# Side-chain changes in a minibinder against a PadR family regulator

The target is a PadR family transcriptional regulator from Eubacteriales, possibly a single domain of it. Its site combines a helical surface with adjoining strands and loops.

Target sequence: MSISSKPTNVQRSGTINGMRENMKKATTEMLVLFLLKQRSMYAYEMIREMARLSDGVFQFNTLYLAIYRLQGHGYVAENEKVITENNRTRVYFSITEEGLVYLQEITKEYRLITNTIDKMLQLDGAIYEEDAL

Starting minibinder, 91 residues: SLLTPEERARGLAIIRREAGDVDDVDPDVILHVLFLAFLGGGPGEAMDDPDFREAYRRRRAARREGPEAAARYMRTPEFRAVLRRYVPKLQ

Modelled complex:
Amino acid sequence: MSISSKPTNVQRSGTINGMRENMKKATTEMLVLFLLKQRSMYAYEMIREMARLSDGVFQFNTLYLAIYRLQGHGYVAENEKVITENNRTRVYFSITEEGLVYLQEITKEYRLITNTIDKMLQLDGAIYEEDAL
Amino acid sequence: SLLTPEERARGLAIIRREAGDVDDVDPDVILHVLFLAFLGGGPGEAMDDPDFREAYRRRRAARREGPEAAARYMRTPEFRAVLRRYVPKLQ
């Protein structure tokens, strides 16, 4: 028998933090588009607002892959802005018209999936035990 | 082949922190993610550098032509020289 009985990645599998991280990854692009629907933002603002609006549940280290992918699909655009107070140039991100349509579609799909899961979980203990009345 | 070991390691670290374990990440994706990391670091010190601003604007112009034009520009020695100055500054 193996001396070690535990896989090296046990912390991710079968843990609350692992489940949370998987949900964050699955929803990152939708949440980025949701924030940019509200207003244009710098990348660090998106990270800050995500944590604030989720009461710290969704804390992202970075969003750079999500931004890159959404730009590649034409859902996010970027522009320069000169900050009047210090005359510095910064880059901010905006949702496009195509991005707004996509956000509406994936939000609908997300609600379908989550409502379905919630209904399945409500059947706990009632799938097989009760005769039809 | 076009990435230094440091560029590959740092870019993959960003991607893995965000998306989890991934295999066979396209080097062009790694370059794009590395570049975005310097745009997204708050009130971005990199955009204060005129060489970085020029690289940003040339990349943006190439992206308007399409993803392949952007990838070609980002593989040039000119772009790579700018990026190489900033990779050691990643946090």

Binder helices 1 and 2 lie against the helix carrying target Tyr64, Leu65 and Tyr68. The following binder loop and helix 3 meet the strands bearing target Glu78, Glu80, Arg90 and Val91.

All structures here are predicted, and every binding outcome is computed from them rather than measured. Each step changes binder residues in the working design, the best one so far.

## Step 1: Ala19 to Glu, Glu65 to Gln

Ala19, in helix 1, grazes target Lys25 and Leu65, while Glu65, in helix 3, has no stable contact. The variant ranks about the same and is not kept. Glu19 rests against target Leu65 and forms a salt bridge with target Arg69, without evident benefit.

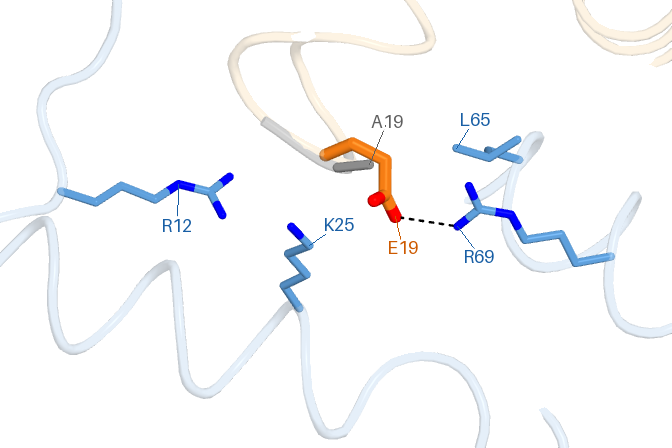
Ala19 to Glu near target Lys25, Leu65 and Arg69, with the old side chain gray, the new one orange and target residues blue. In every panel, a dashed line is a polar contact in that particular model; the discussion ignores those that don't recur across predictions.

## Step 2: Arg17 to Lys, Ala19 to Leu, Gly42 to Tyr

In helix 1, Arg17 lies against target Asn61 and Ala19 grazes target Lys25 and Leu65. Gly42, in the loop, brushes target Tyr44. The variant is predicted to bind far worse and is dropped. No reliable binding arrangement emerges, so contacts cannot identify the cause.

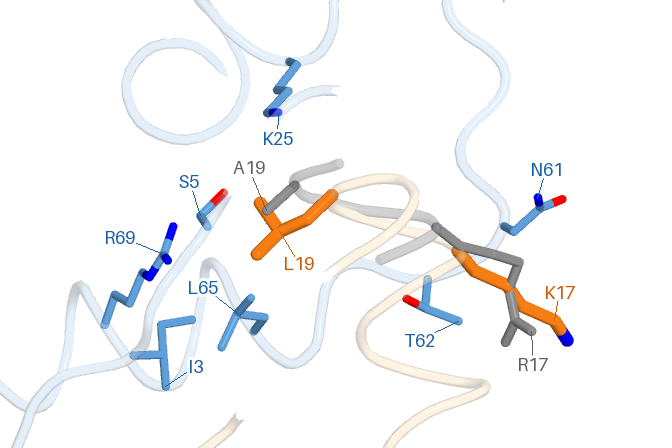
Ala19 to Leu and Arg17 to Lys, with target Lys25, Asn61, Thr62, Leu65 and Arg69.

## Step 3: Ile14 to Val, Gly42 to Ile, Gly44 to Asn

Ile14, in helix 1, lightly contacts target Thr62 and Tyr64, and the loop glycines skim target Tyr44 and Arg90, respectively. This design ranks far worse and is discarded. It cannot be placed on the target with confidence. As in step 2, Gly42 is replaced, hinting that the loop needs its backbone freedom.

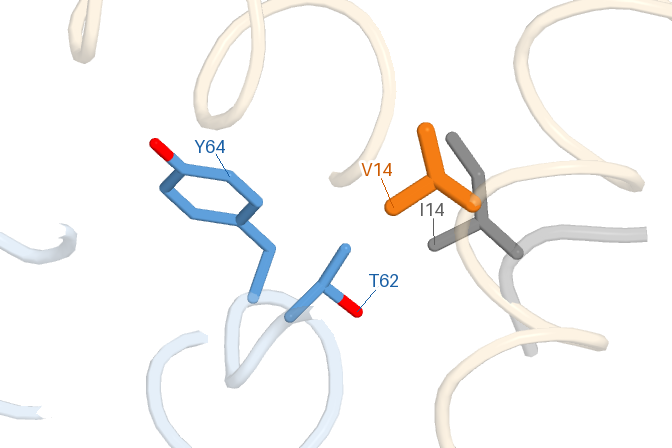
Ile14 to Val beside target Thr62 and Tyr64.

## Step 4: Gly20 to Asn, Gly40 to Tyr, Arg53 to Val

The original contacts are faint: loop residue Gly20 with target Lys25, loop residue Gly40 with target Ala43, Tyr44 and Tyr64, and Arg53 of helix 3 with target Thr89. The modelled interface deteriorates sharply, and the working design stands.

Tyr40 meets target Tyr64, Ile67, Val91 and Phe93 and hydrogen-bonds to target Gln71 and Glu78. Asn20 reaches target Asn22 and Lys25, while Val53 has no partner. However, binder Val33, Leu36 and Met47 lose hydrophobic contacts, so the added ring may disturb existing packing.

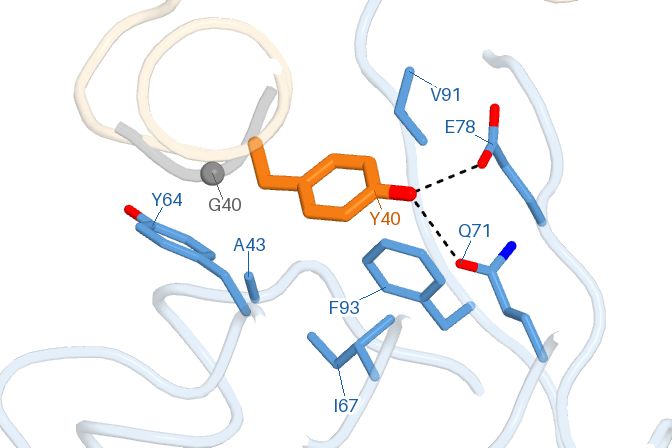
Gly40 to Tyr among target Tyr64, Ile67, Gln71, Glu78, Val91 and Phe93.

## Step 5: Thr4 to Ser, Ala19 to Glu, Glu45 to Asp

Loop residues Thr4 and Glu45 make no lasting contact, and Ala19 grazes target Lys25 and Leu65. The combination is predicted to bind better and becomes the working design.

Glu19 again lies against target Leu65 and pairs with target Arg69. The binder backbone gains hydrogen bonds from Gly40 to target Ala43 and from Gly41 to target Arg90. Since the same salt bridge brings no gain in step 1, a better-seated loop may contribute, but no change can be credited alone.

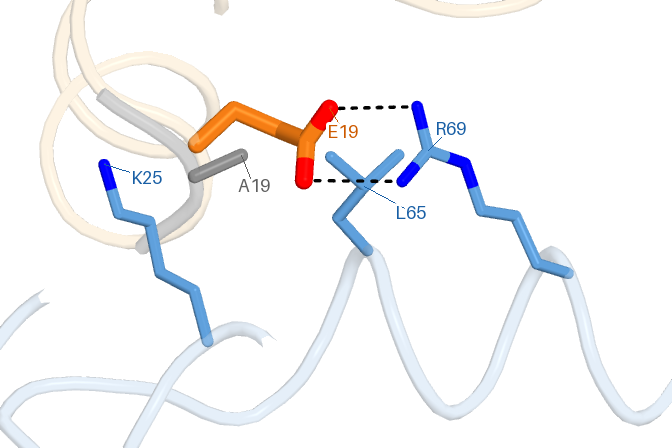
Ala19 to Glu with target Lys25, Leu65 and Arg69.

## Step 6: Arg16 to Asn, Tyr56 to Arg

Arg16, in helix 1, has no stable partner. Tyr56, in helix 3, hydrogen-bonds to target Glu78 and also covers target Glu80 and Val91. Far inferior by the score, the pair is rejected.

Asn16 stays unengaged, while Arg56 forms salt bridges with both target glutamates and still reaches target Val91. The binder shifts, however, losing contacts from helix 1 and Gly40. Complementary charge may be a poor substitute for the ring's shape.

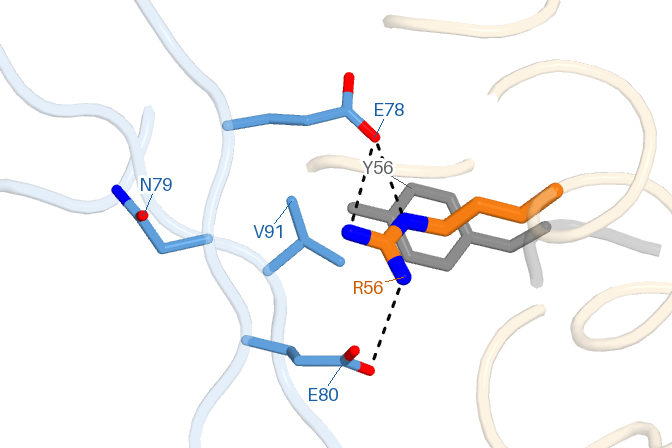
Tyr56 to Arg with target Glu78, Asn79, Glu80 and Val91.

## Step 7: Glu19 to Ala, His32 to Asp, Gly40 to Ala

Glu19 pairs with target Arg69, His32 of helix 2 leans on target Tyr68, and Gly40 hydrogen-bonds to the backbone of target Ala43 and Tyr44. The variant ranks worse and is set aside.

Ala19 loses the salt bridge, Asp32 still meets target Tyr68, and Ala40 exchanges its backbone bonds for contact with target Tyr64 and Phe93. Either polar loss could explain the decline, as could a charge beside the aromatic ring.

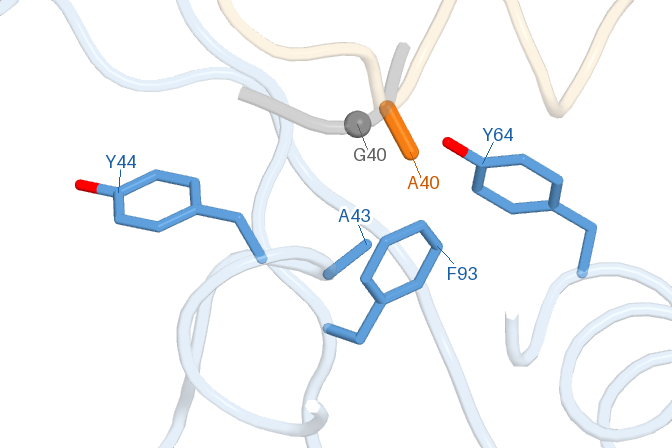
Gly40 to Ala with target Ala43, Tyr44, Tyr64 and Phe93.

## Step 8: Gly41 to Phe

Gly41, in the loop, hydrogen-bonds through its backbone to target Arg90. With phenylalanine, the design is predicted to bind far worse, so glycine stays. Phe41 only brushes target Tyr44, the bond to target Arg90 disappears, and binder Gly40 loses its backbone bonds. The side chain probably pushes the loop out of position.

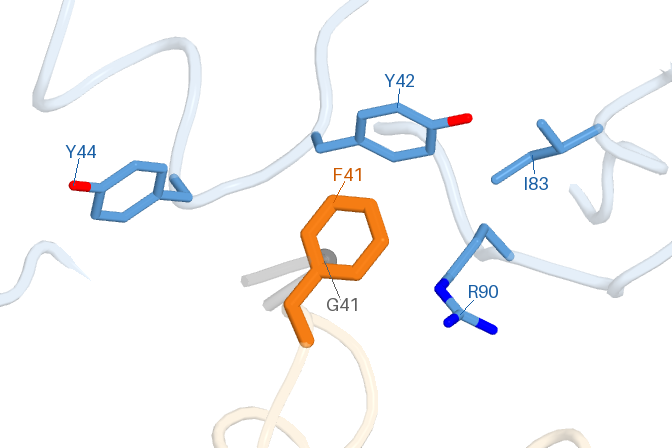
Gly41 to Phe near target Tyr42, Tyr44, Ile83 and Arg90.

## Step 9: Leu39 to Ile, Ala71 to Arg

Leu39, ending helix 2, sits against target Val91, and Ala71, in helix 4, is off the interface. The modelled interface improves, and both changes are carried forward.

Ile39 keeps the same partner and Arg71 finds none. Binder Leu36 gains target Ile67, although helix 1 loses some packing. Isoleucine's branching may adjust the fit of helix 2, but an indirect effect of Arg71 is also possible.

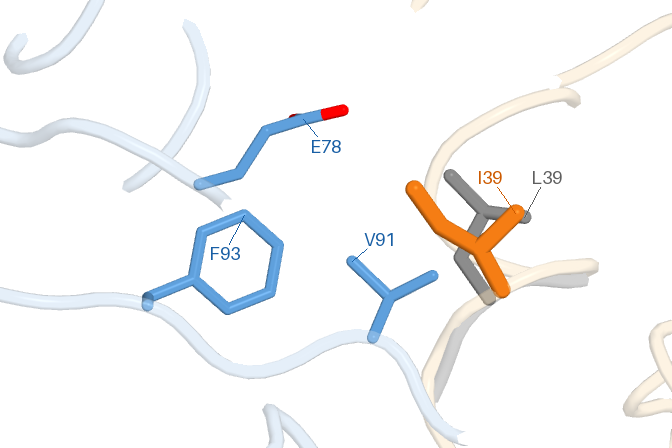
Leu39 to Ile with target Glu78, Val91 and Phe93.

## Step 10: Gly41 to Met

In the current working design, Gly41 only skims target Tyr42, Tyr44 and Arg90. The change ranks far worse and is dropped. Met41 makes no stable contact, binder Gly40 again loses its backbone bonds, and binder Pro43 leaves target Tyr44. Even a flexible side chain appears to unseat this loop.

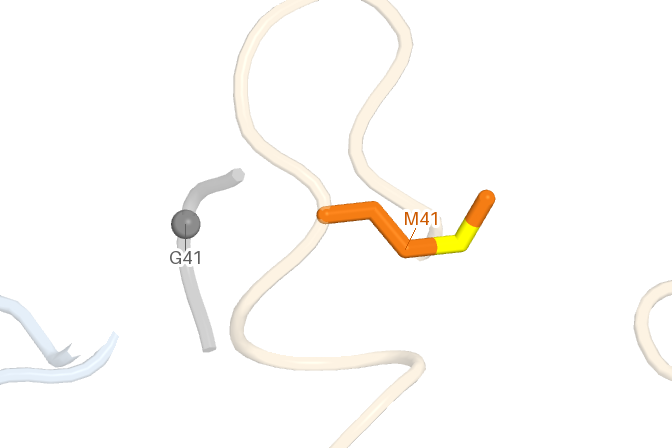
Gly41 to Met, with the old binder overlaid on the new pose and no target residue near enough to draw.

## Step 11: Ile39 to Met, Tyr56 to Phe, Arg57 to Tyr

Ile39 contacts target Val91. In helix 3, Tyr56 hydrogen-bonds to target Glu78 and Arg57 forms a salt bridge with target Glu80. The result is far inferior by the score and is not retained.

Met39 extends to target Phe93, and both new rings still touch the strands, but that hydrogen bond and salt bridge are gone. Their loss may matter on this acidic surface, despite new salt bridges from binder Arg59 and Arg60.

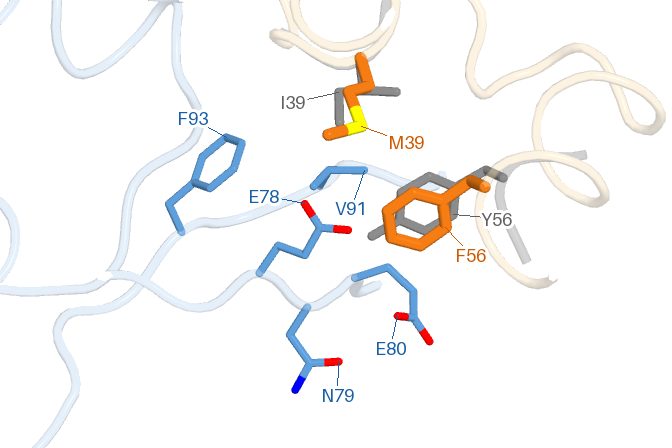
Tyr56 to Phe and Ile39 to Met, with target Glu78, Glu80, Val91 and Phe93.

## Step 12: Leu83 to Phe

Leu83, in helix 5, makes no lasting contact with the target. The variant ranks better and becomes the working design. Phe83 is also off the interface, yet target Arg90 gains a hydrogen bond with the binder's Gly41 backbone and a salt bridge with binder Asp45. Altered packing within the binder may help position the loop.

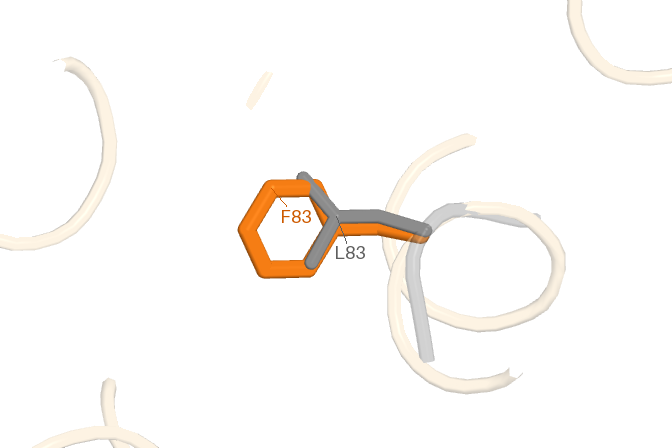
Leu83 to Phe, with no target residue near enough to draw.

## Step 13: Glu54 to Ala

Glu54, in helix 3, has no stable target partner. Predicted binding is essentially unchanged, and glutamate stays. Ala54 is likewise unengaged, suggesting that this side chain matters little to the interface.

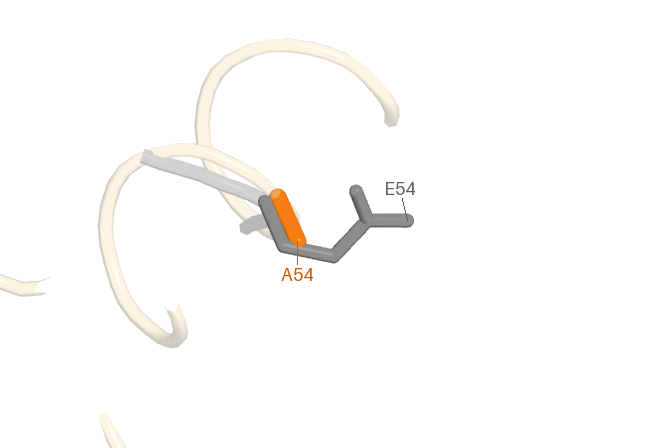
Glu54 to Ala, with no target residue within drawing range.

## Step 14: Glu65 to Gln

Glu65, further along helix 3, also lacks a target partner. The variant ranks about level and is not adopted. Gln65 adds no contact. Its neutrality here makes it less likely that it masks a benefit of binder Glu19 in step 1.

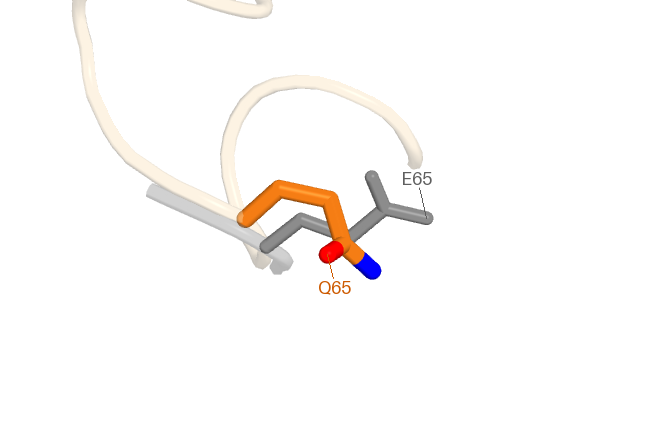
Glu65 to Gln, with no target residue close enough to show.

## Step 15: Met47 to His

Met47, in the loop, lies across target Thr89 and Val91. The modelled interface deteriorates greatly, so methionine is retained. His47 keeps both partners and adds a hydrogen bond to target Glu80, while binder Arg53 leaves target Thr89. These contacts hardly explain so large a decline, though a rigid, polar ring may cover this patch less well than a flexible, nonpolar chain.

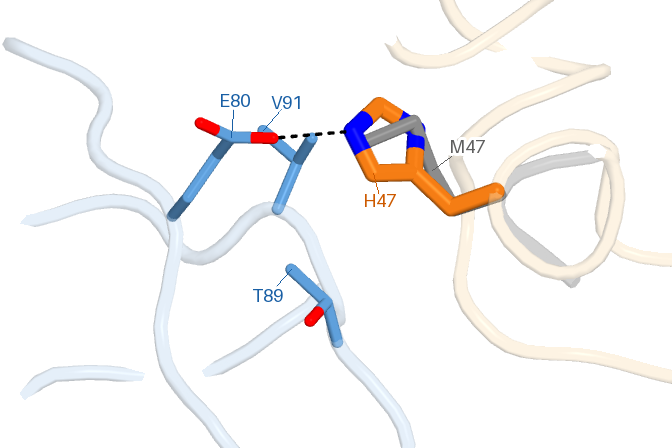
Met47 to His with target Glu80, Thr89 and Val91.

## Step 16: Glu19 to Ser, Gly40 to Lys, Asp45 to Ile

Glu19 and Asp45 pair with target Arg69 and Arg90, respectively, and Gly40 bonds to the backbone of target Ala43 and Tyr44. This design is predicted to bind far worse and is discarded. Ser19 and Lys40 make only glancing contacts, and Ile45 has no stable one. The combined loss of salt bridges and backbone bonds is the likely cause.

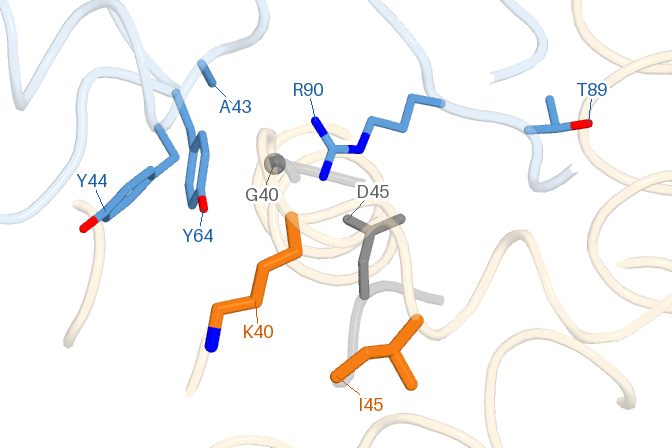
Gly40 to Lys and Asp45 to Ile, with target Ala43, Tyr44, Tyr64 and Arg90.

## Step 17: Glu18 to Met, Asp21 to Glu

Glu18, in helix 1, hydrogen-bonds to target Thr62 and the backbone of target Tyr64, Leu65 and Ala66. Loop residue Asp21 grazes target Thr8. The pair ranks worse and is rejected.

Met18 touches target Thr62 and Leu63 without hydrogen bonds, and Glu21 has no partner. Glutamate probably caps the exposed backbone amides at the start of the target helix, a role for which methionine is poorly suited.

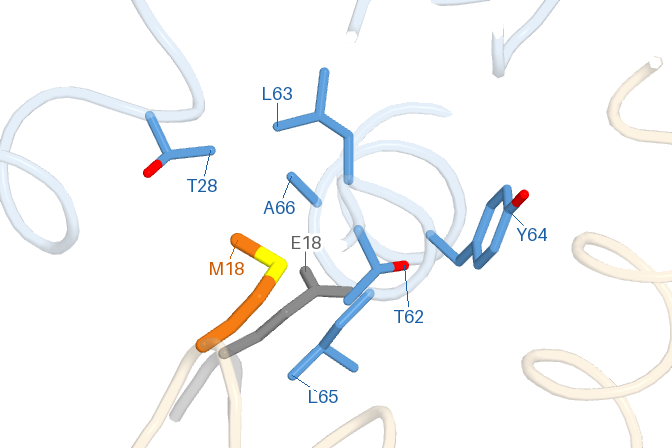
Glu18 to Met with target Thr62, Leu63, Tyr64, Leu65 and Ala66.

## Step 18: Arg17 to Ala

Arg17, in helix 1, rests against target Asn61. The variant is about equal by the score, and the working design stands. Ala17 merely brushes target Thr62, while binder Ile14 gains target Tyr64. The arginine's contact therefore seems dispensable.

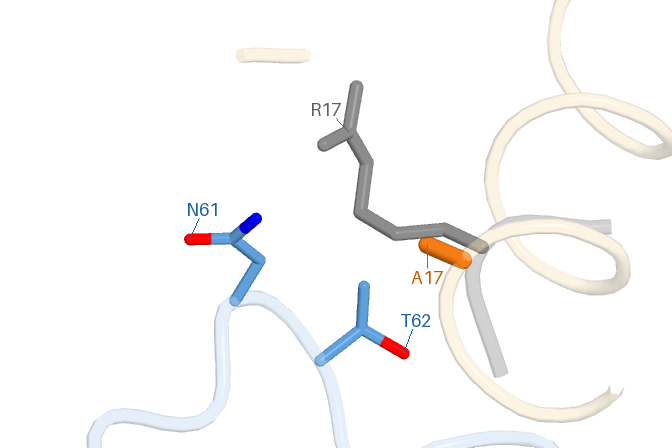
Arg17 to Ala beside target Asn61 and Thr62.

## The final design

The best design comes from step 12 and carries Thr4 to Ser, Ala19 to Glu, Leu39 to Ile, Glu45 to Asp, Ala71 to Arg and Leu83 to Phe. It ranks far better than the start, and its interface is predicted with confidence.

Final sequence: SLLSPEERARGLAIIRREEGDVDDVDPDVILHVLFLAFIGGGPGDAMDDPDFREAYRRRRAARREGPEAARRYMRTPEFRAVFRRYVPKLQ

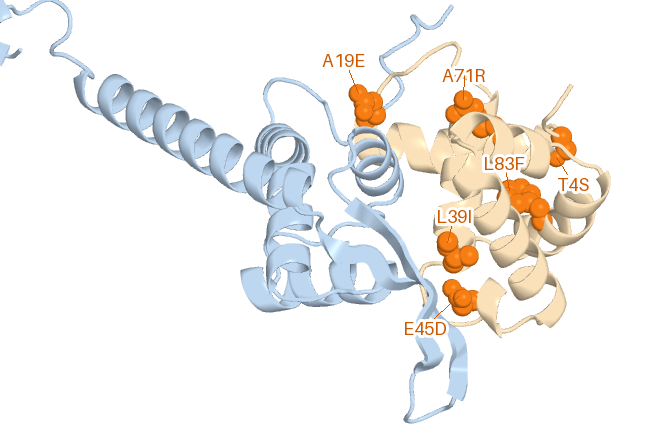
The final complex, with the target pale blue, the binder pale orange and side chains that differ from the start as orange spheres.

## What this target wants from a binder

On the helical surface, the predictions favor glutamate at binder position 18 to cap the target helix, and accommodate another at 19 opposite target Arg69. Nonpolar side chains at binder positions 29, 33, 36, 37 and 39 cover target Tyr64, Leu65, Ile67, Tyr68, Val91 and Phe93.

In the binder loop, they favor glycine at 41 and probably at 40 and 42, which are only tested alongside other changes. Glycine appears to let the backbone bond to target Ala43, Tyr44 and Arg90.

Along the strands, the favored binder offers Asp45 and Asp48 to target Arg90, Met47 to target Thr89 and Val91, and Tyr56, Arg57 and Arg60 to the acidic patch of target Glu78 and Glu80. Away from the interface, phenylalanine is preferred to leucine at binder position 83.

The predictions argue against bulk in the glycine loop, histidine at binder position 47, and new salt bridges or hydrogen bonds gained at the expense of established packing and backbone contacts.